Q: The target is a bacterial restriction endonuclease subunit S: MSKLDDLIREYCPNGVEYKTVDQICDYVDYRGKTPNKTESGIQLVTAKNIKSGYIDYAISKEYVSKKDYDIVMKRGKPKLGDVLITTEAPCGNVAQVDKTDIALAQRVIKYRSKSPNYSNDFLKYVFLSKNFQDQLKRASTGATVKGIKGKKLNKLLIPVRAYSRAYSRAYS

The starting design is a 79-residue minibinder: MEEFEELLDALEEYISEEAAEDPEYAERMLRLARRAYEKYKRAAESGEMDAADAFWQFVIFAEILKERVEEYVEARRRQ

Structure prediction before any mutation:
């Protein structure tokens, strides 16, 4: 058992307060009509591009025209740090927006914390955590292709506060 | 803030020991840990975040990063 294990146990022995994703975050679900794709333009980030913690722009190079961009992104444009999660094929890959000249495709939901005390960086790591991934797997449906609807994803639980006896040792 | 530094030191030690055979990965994880530490410590010191909340988020972050390092190292050894 590492020194790290000892400290984590000391500071979080009694559990964590949870809230639903939609209590903490604003979100945009891009499910709908598939955008017209072009050979050049603004890169369309699809589920293929979203990996475990990052966006791989090289693995798939699809585009939408600059003309169509405002229509495709009318529900909301990406901002740096927004957290993306895939809803199917695959379900549960997570990344953060690292440049804003992109479009977002179906099977991606964009999350942005509406709480000043809950950063998007933290949200990304929470979505990547074993606890959240296990919730997502249990909530996933489909016999052949596992997926989750945005309404169900938005009701999954994320940690917002730790309760522990070591609280008085930290900042009160 | 001694608790922040104590946790960061333990987290950095853990990463360095567990990911020793992949120095590039270890360096990436150490940078993540330092960046999170600086962000949460600054937020607590400035009053932008309640200090207890900032520290709790750093503790949860540390646990999550530990899990990811464990998964990575275990997966690498299976190759």
């Amino acid at each position: 058992m590492s020194k790290l294990d000892d400290l984590i146990r000391e500071y979080c022995p009694n559990g964590v307060e949870y809230k639903t994703v939609d209590q903490i975050c604003d979100y945009v679900d891009y499910r709908g009509k598939t955008p017209n794709k072009t050979e050049s333009g603004i890169q369309l980030v699809t589920a293929k591009n979203i990996k475990s913690g990052y966006i791989d722009y090289a693995i798939s190079k699809e585009y939408v025209s600059k003309k169509d961009y405002d229509i495709v992104m009318k529900r909301g444009k990406p901002k740096l740090g927004d957290v993306l999660i895939t809803t199917e094929a695959p379900c549960g890959n997570v990344a953060q927006v690292d440049k804003t000249d992109i479009a977002l495709a179906q099977r991606v939901i964009k999350y942005r914390s509406k709480s000043p005390n809950y950063s998007n960086d933290f949200l990304k790591y929470v979505f990547l955590s074993k606890n959240f991934q296990d919730q997502l797997k249990r909530a996933s449906t489909g016999a052949t292709v596992k997926g989750i609807k945005g309404k169900k994803l938005n009701k999954l639980l994320i940690p917002v506060r730790a309760y522990s006896r070591a609280y008085s040792r930290a900042y009160s | 803030m001694e608790e922040f530094e104590e946790l960061l030191d333990a987290l950095e030690e853990y990463i360095s020991e567990e990911a020793a055979e992949d120095p590039e990965y270890a360096e990436r994880m150490l940078r993540l840990a330092r960046r999170a530490y600086e962000k949460y410590k600054r937020a607590a010191e400035s009053g932008e975040m309640d200090a207890a909340d900032a520290f709790w988020q750093f503790v949860i972050f540390a646990e999550i990063l530990k899990e990811r390092v464990e998964e990575y190292v275990e997966a690498r050894r299976r190759q």

How does it sit on the target?

A: All structures and binding changes here come from computational predictions, not measurements. The binder's first helix lies against target Leu4, Leu7 and Tyr11, while its second meets target Asp121, Phe122 and Tyr125. The third helix spans both patches and forms salt bridges with target Asp5 and Arg161.

Q: In the binder's first helix, Glu6 rests against target Leu7. Does E6Q weaken or strengthen binding?

A: Neither; predicted binding is steady. Gln6 hydrogen-bonds to target Tyr11, and the negative charge seems dispensable here. The starting design remains the reference, the best so far, on which each new design is built.

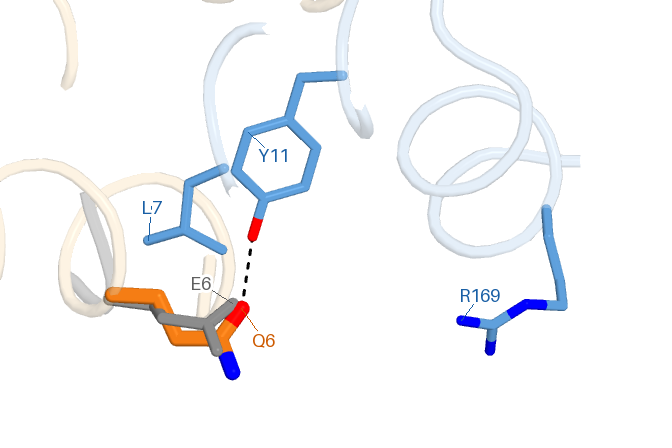
E6Q near target Leu7 and Tyr11, with the old side chain gray, the new one orange and target residues blue. The close-ups each come from a single predicted structure, whose polar contacts are dashed; some don't hold up in repeat predictions, and the text doesn't count them.

Q: Binder Met1 touches target Tyr171, Glu13 grazes Lys3, loop residue Met49 meets Asn117, and third-helix Trp56 lies against Arg161 and Ala162. How does M1R+E13R+M49R+W56Y alter recognition of the target?

A: Predicted recognition worsens. Arg1 and Arg13 find no lasting partner, although Arg49 hydrogen-bonds to the target's Asn117 backbone. Tyr56 contacts target Tyr11, Ala162 and Ser164. Losing tryptophan's broad ring may matter, but its effect is not isolated.

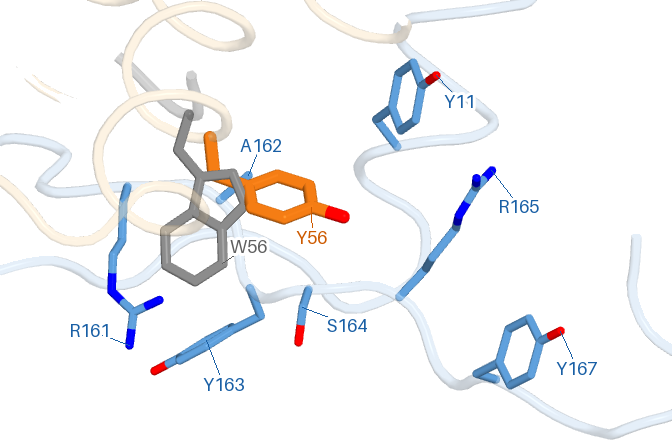
W56Y with target Tyr11, Arg161, Ala162 and Ser164.

Q: Along the third helix, Phe55, Gln57, Phe61 and Glu63 touch target Tyr11, Phe122, Tyr125 and Ile8, respectively, and Gln57 also bonds to the Asn117 backbone. Does F55N+Q57E+F61H+E63D give better affinity than the reference?

A: No, poorer affinity is predicted. His61 and Asp63 keep the old partners and Glu57 hydrogen-bonds to target Ser119, but Asn55 lets go of Tyr11. The new polar bonds may not repay the lost aromatic surface.

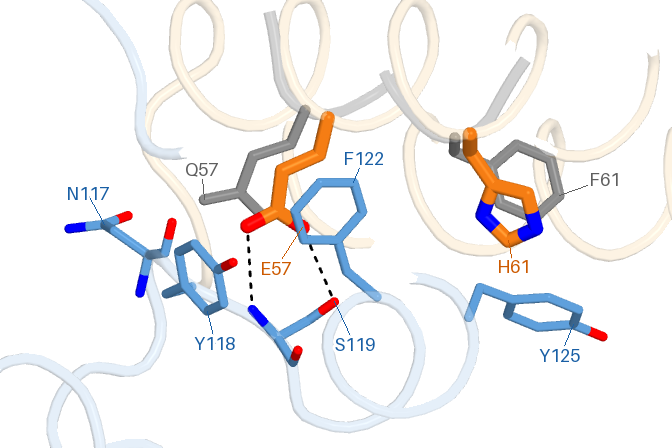
Q57E and F61H with target Asn117, Ser119, Phe122 and Tyr125.

Q: Second-helix Lys39 forms a salt bridge with target Asp121, and binder Glu63 sits against target Ile8. Does K39I+E63Q weaken or strengthen binding?

A: It strengthens predicted binding, and this design becomes the reference. Ile39 rests against Asp121, Gln63 stays on Ile8, and the binder's loop gains contacts with target Asn117 and Ser119. A neutral amide may suit nonpolar Ile8 better than an acid, though either mutation could be responsible.

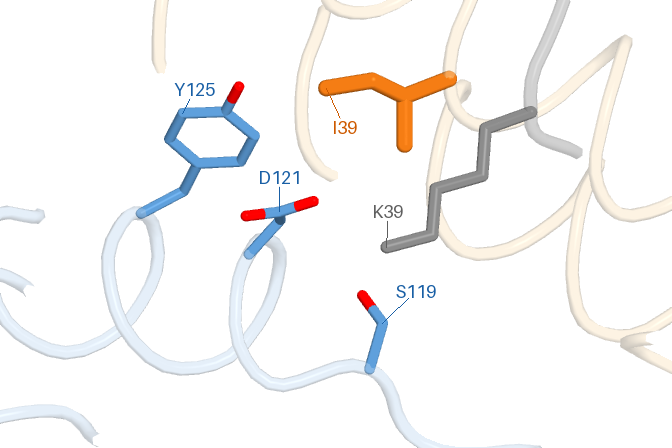
K39I with target Ser119, Asp121 and Tyr125.

Q: Next door, binder Tyr40 contacts target Phe122 and Tyr125 and hydrogen-bonds to the Phe122 backbone. How does Y40F alter recognition?

A: Modelled recognition improves, so Y40F joins the reference. Phe40 keeps both aromatic partners without the hydrogen bond, although salt bridges to target Arg161 disappear elsewhere. Burying the hydroxyl may have cost more in lost hydration than its bond returned.

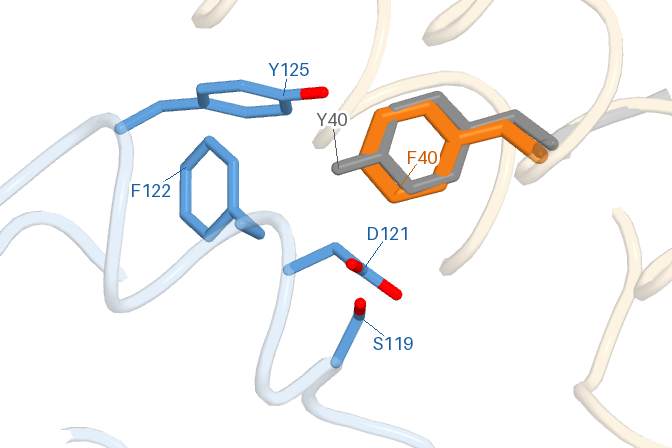
Y40F with target Phe122 and Tyr125.

Q: Third-helix Val59 touches target Tyr11, while binder Glu45, Leu65 and Arg68 have no stable target contacts. Does E45Q+V59T+L65Q+R68L improve on the reference's affinity?

A: Yes, predicted affinity is better, and all four mutations are carried forward. Thr59 contacts target Ile8 and Leu68 reaches target Lys130, while both glutamines stay off the interface. Leucine can lie along lysine's hydrocarbon stem where arginine might be repelled, a plausible contribution that this design cannot separate from the others.

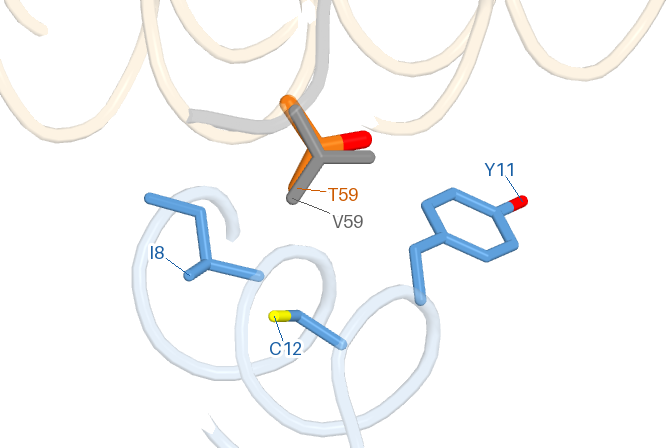
V59T with target Ile8, Tyr11 and Cys12.

Q: Second-helix Leu32 now only brushes target Tyr125, and third-helix Glu71 lies against target Lys130. Is binding weaker or stronger with L32Y+E71V?

A: It is predicted to be much weaker. Tyr32 gets no firmer hold on Tyr125, and Val71 scarcely reaches Lys130. Removing an acid beside that lysine may hurt, but the contacts do not explain so large a drop.

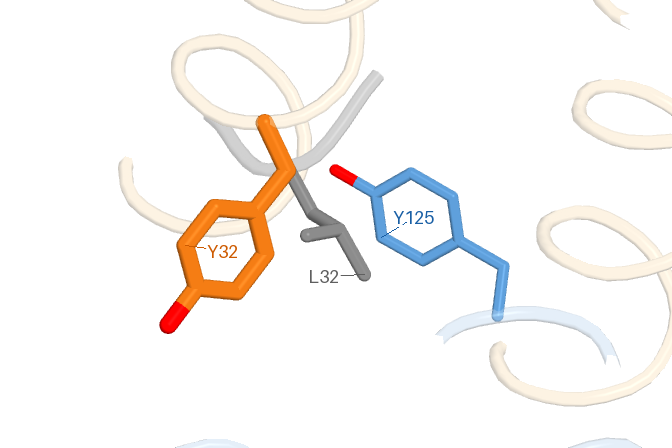
L32Y with target Tyr125.

Q: Binder Gln57 hydrogen-bonds to the backbone of target Asn117 and Ser119 and leans on Phe122. What does Q57M do to recognition?

A: Recognition worsens sharply in the prediction. Met57 contacts target Tyr118, Phe122 and Val160, but the binder shifts and its second helix loses packing against target Tyr125. Methionine cannot replace the amide's hydrogen bonds, which probably help position the binder.

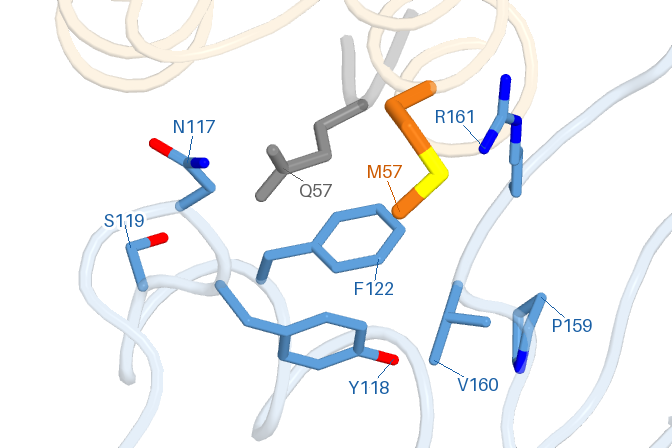
Q57M with target Asn117, Tyr118, Ser119, Phe122 and Val160.

Q: Binder Ile39 meets target Asp121, Phe40 meets Phe122 and Tyr125, Gln63 meets Ile8, and Leu68 meets Lys130. Does restoring their starting residues with I39K+F40Y+Q63E+L68R give better affinity?

A: No, computed affinity is poorer. Lys39 regains its salt bridge, Tyr40 bonds to target Ser119 in place of its aromatic packing, Glu63 stays on Ile8, and Arg68 disengages. Taken together, these sites seem to favor packing over extra polar interactions.

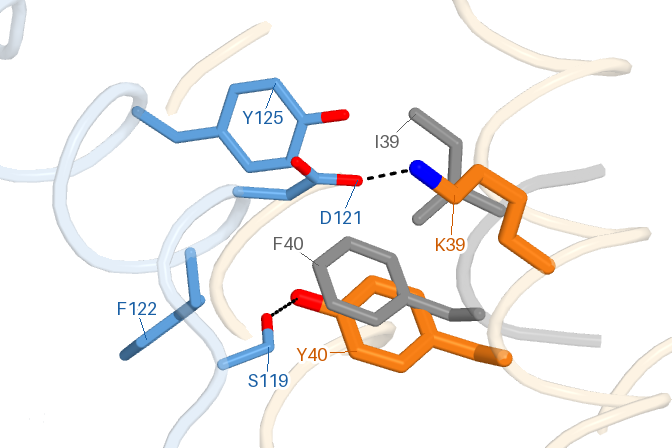
F40Y and I39K with target Ser119, Asp121, Phe122 and Tyr125.

Q: Binder Glu6 touches target Leu7 and now bonds to Tyr11, while binder Gln57 holds the target's backbone at Asn117 and Ser119. Does E6Q+Q57W weaken or strengthen binding?

A: It greatly weakens predicted binding, and the binder cannot be placed reliably enough to read contacts. Since E6Q alone is neutral in the starting design, suspicion falls on Trp57, whose bulky ring probably cannot fit or bond as glutamine does.

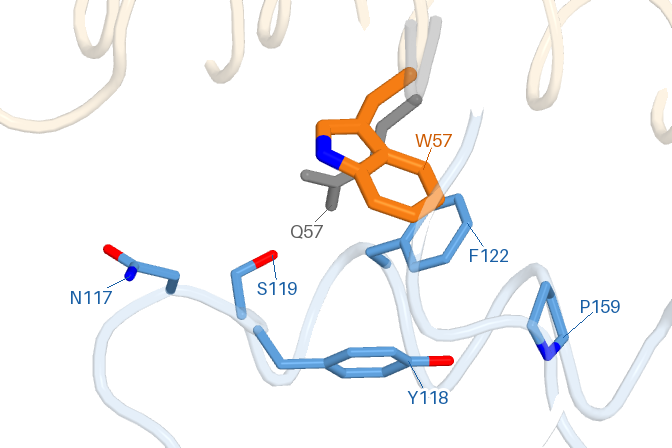
Q57W with target Asn117, Ser119 and Phe122.

Q: Binder Phe40 sits against target Phe122 and Tyr125, and the loop's Met49 against target Asn117 and Ser119. How does F40Y+M49E change recognition?

A: Predicted recognition becomes far worse. Tyr40 keeps both aromatic partners and adds hydrogen bonds to Ser119 and the Phe122 backbone, while Glu49 only skims Asn117. The hydroxyl is already disfavored on its own, and lost methionine packing may add to the cost.

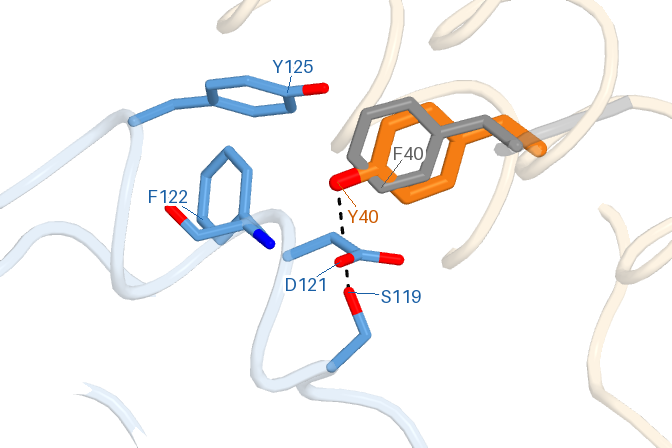
F40Y with target Ser119, Phe122 and Tyr125.

Q: On the third helix, Thr59 touches target Ile8, and Lys66 lies on target Leu4 while forming a salt bridge with Asp5. Does T59L+K66N beat the reference's affinity?

A: No, expected affinity is poorer. Leu59 reaches both Ile8 and target Tyr11, but binder Gln63 loses Ile8. Asn66 keeps Leu4 and offers Asp5 only a hydrogen bond. The lost charge pairing or crowding by leucine could be responsible.

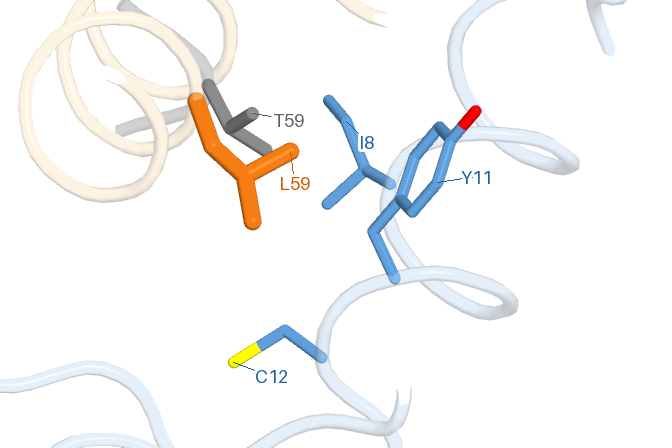
T59L with target Ile8, Tyr11 and Cys12.

Q: Third-helix Phe61 rests on target Tyr125. Does F61L weaken or strengthen binding?

A: It weakens modelled binding. Leu61 still touches Tyr125, as binder Ile64 now does, but binder Ala36 and Phe40 lose it. The flat ring of Phe61 may organize the packing around that tyrosine in a way branched leucine cannot.

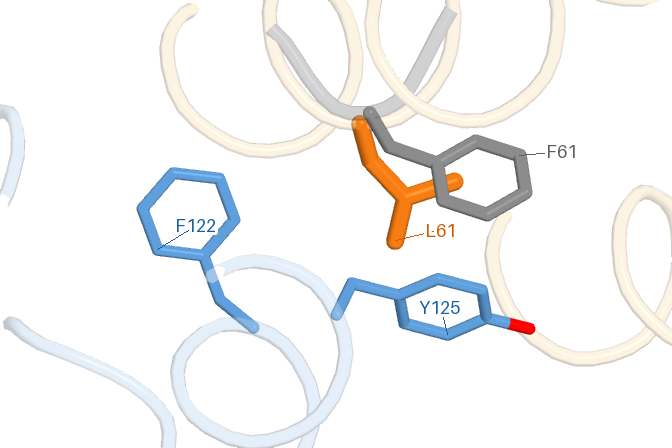
F61L with target Phe122 and Tyr125.

Q: Binder Gln57 bonds to the target's loop backbone, and Ile60, a helical turn along, contacts target Val16 and Phe122. How does Q57R+I60G affect recognition?

A: Computed recognition deteriorates greatly, leaving no trustworthy bound arrangement. Arginine brings length and charge to the amide's site, while glycine removes a nonpolar side chain and tends to loosen helices. Either could disrupt the interface.

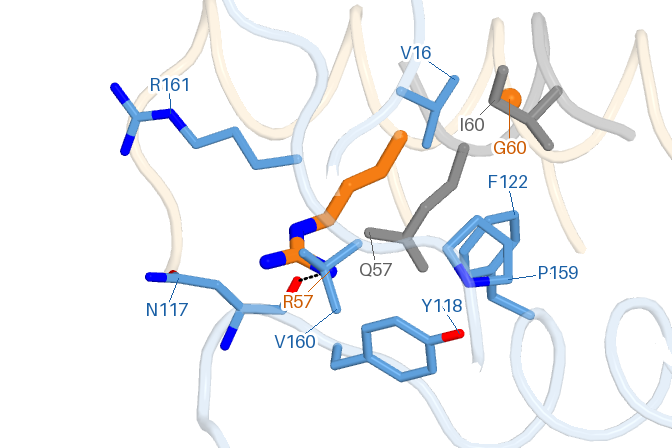
Q57R and I60G with target Val16, Asn117 and Phe122.

Q: In the first helix, Glu6 contacts target Leu7 and Tyr11, and Leu11 contacts target Leu4. Does E6V+L11S give better affinity than the reference?

A: No, predicted affinity falls. Val6 keeps target Leu7 but cannot hydrogen-bond to Tyr11, and Ser11 hardly reaches Leu4. The binder's own Leu7 also loses its contact, suggesting that this helix's hydrophobic face has loosened.

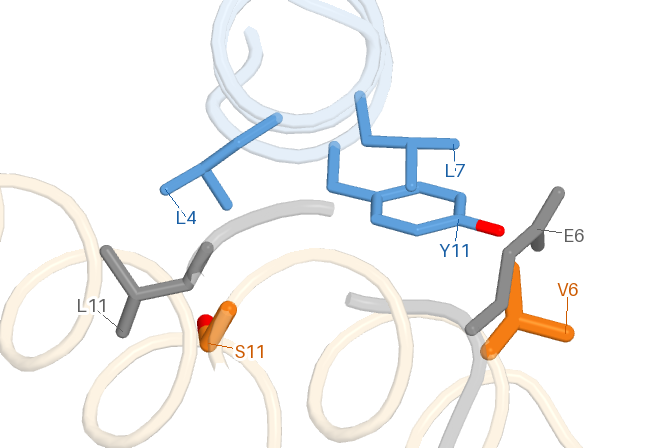
E6V and L11S with target Leu4, Leu7 and Tyr11.

Q: Binder Leu11 lies against target Leu4, while loop residue Glu48 just grazes target Pro116. Is binding weaker or stronger with L11I+E48I?

A: Much weaker, by prediction. Ile11 makes only glancing contact with Leu4, as Ile48 does with target Pro116 and Asn117, and binder Gln57 loses its bond to target Ser119. Isoleucine's branching near the backbone may fit poorly at position 11, or the loop mutation may disturb its neighbors.

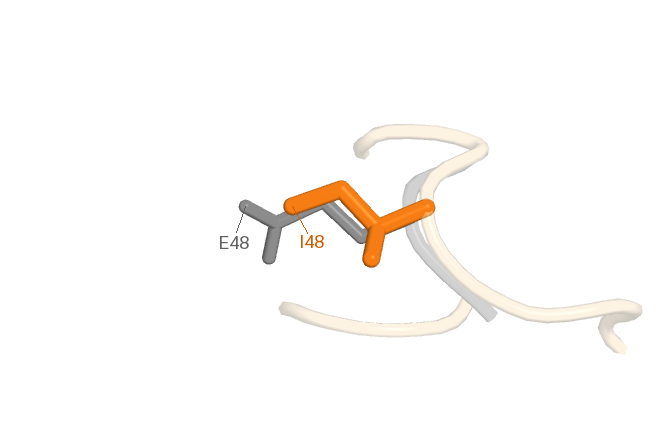
E48I, with no target residue near enough to be drawn.

Q: First-helix Ala10 nestles against target Lys3 and Leu4. Does A10D improve affinity?

A: No, modelled affinity is poorer. Asp10 forms a salt bridge with Lys3 and touches target Leu7, but leaves Leu4. The bridge probably fails to repay placing a charge beside these leucines.

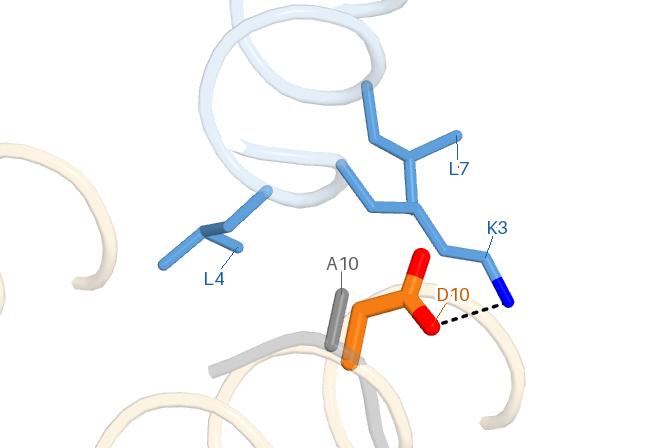
A10D with target Lys3, Leu4 and Leu7.

Q: Which design is best overall?

A: The one carrying K39I+Y40F+E45Q+V59T+E63Q+L65Q+R68L, which has a confidently modelled interface and is predicted to bind far better than the start: MEEFEELLDALEEYISEEAAEDPEYAERMLRLARRAYEIFKRAAQSGEMDAADAFWQFTIFAQIQKELVEEYVEARRRQ

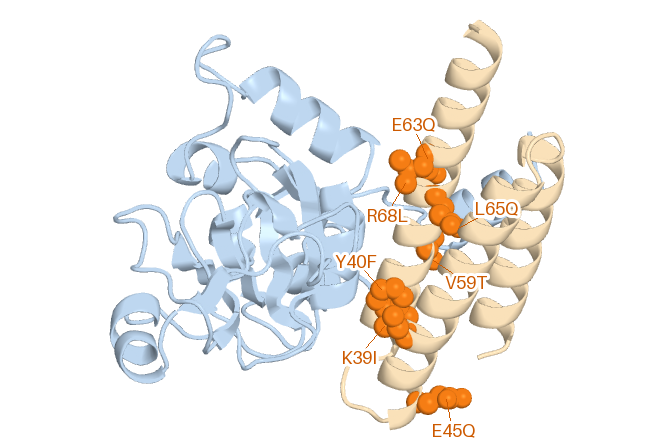
The final complex, with the target pale blue, the binder pale orange and side chains that differ from the start as orange spheres.

Q: What does this target want from a binder?

A: Single mutations give the clearest evidence: the predictions favor binder Gln57, whose amide bonds to the backbone of target Asn117 and Ser119, and phenylalanines at binder positions 40 and 61, around the target's Phe122 and Tyr125 patch. They also prefer small, nonpolar Ala10 to an acid beside target Leu4.

Combined mutations point, less certainly, to nonpolar packing from binder Leu11, Ile39, Met49, Ile60 and Leu68, broad rings at Phe55 and Trp56, and neutral Gln63. Charge appears useful where binder Lys66 meets target Asp5, and perhaps where Glu71 meets target Lys130.

The predictions argue against replacing Gln57, shrinking the aromatic side chains, or restoring the hydroxyl at position 40. On this surface, they generally favor keeping close packing over trading it for an extra hydrogen bond or salt bridge.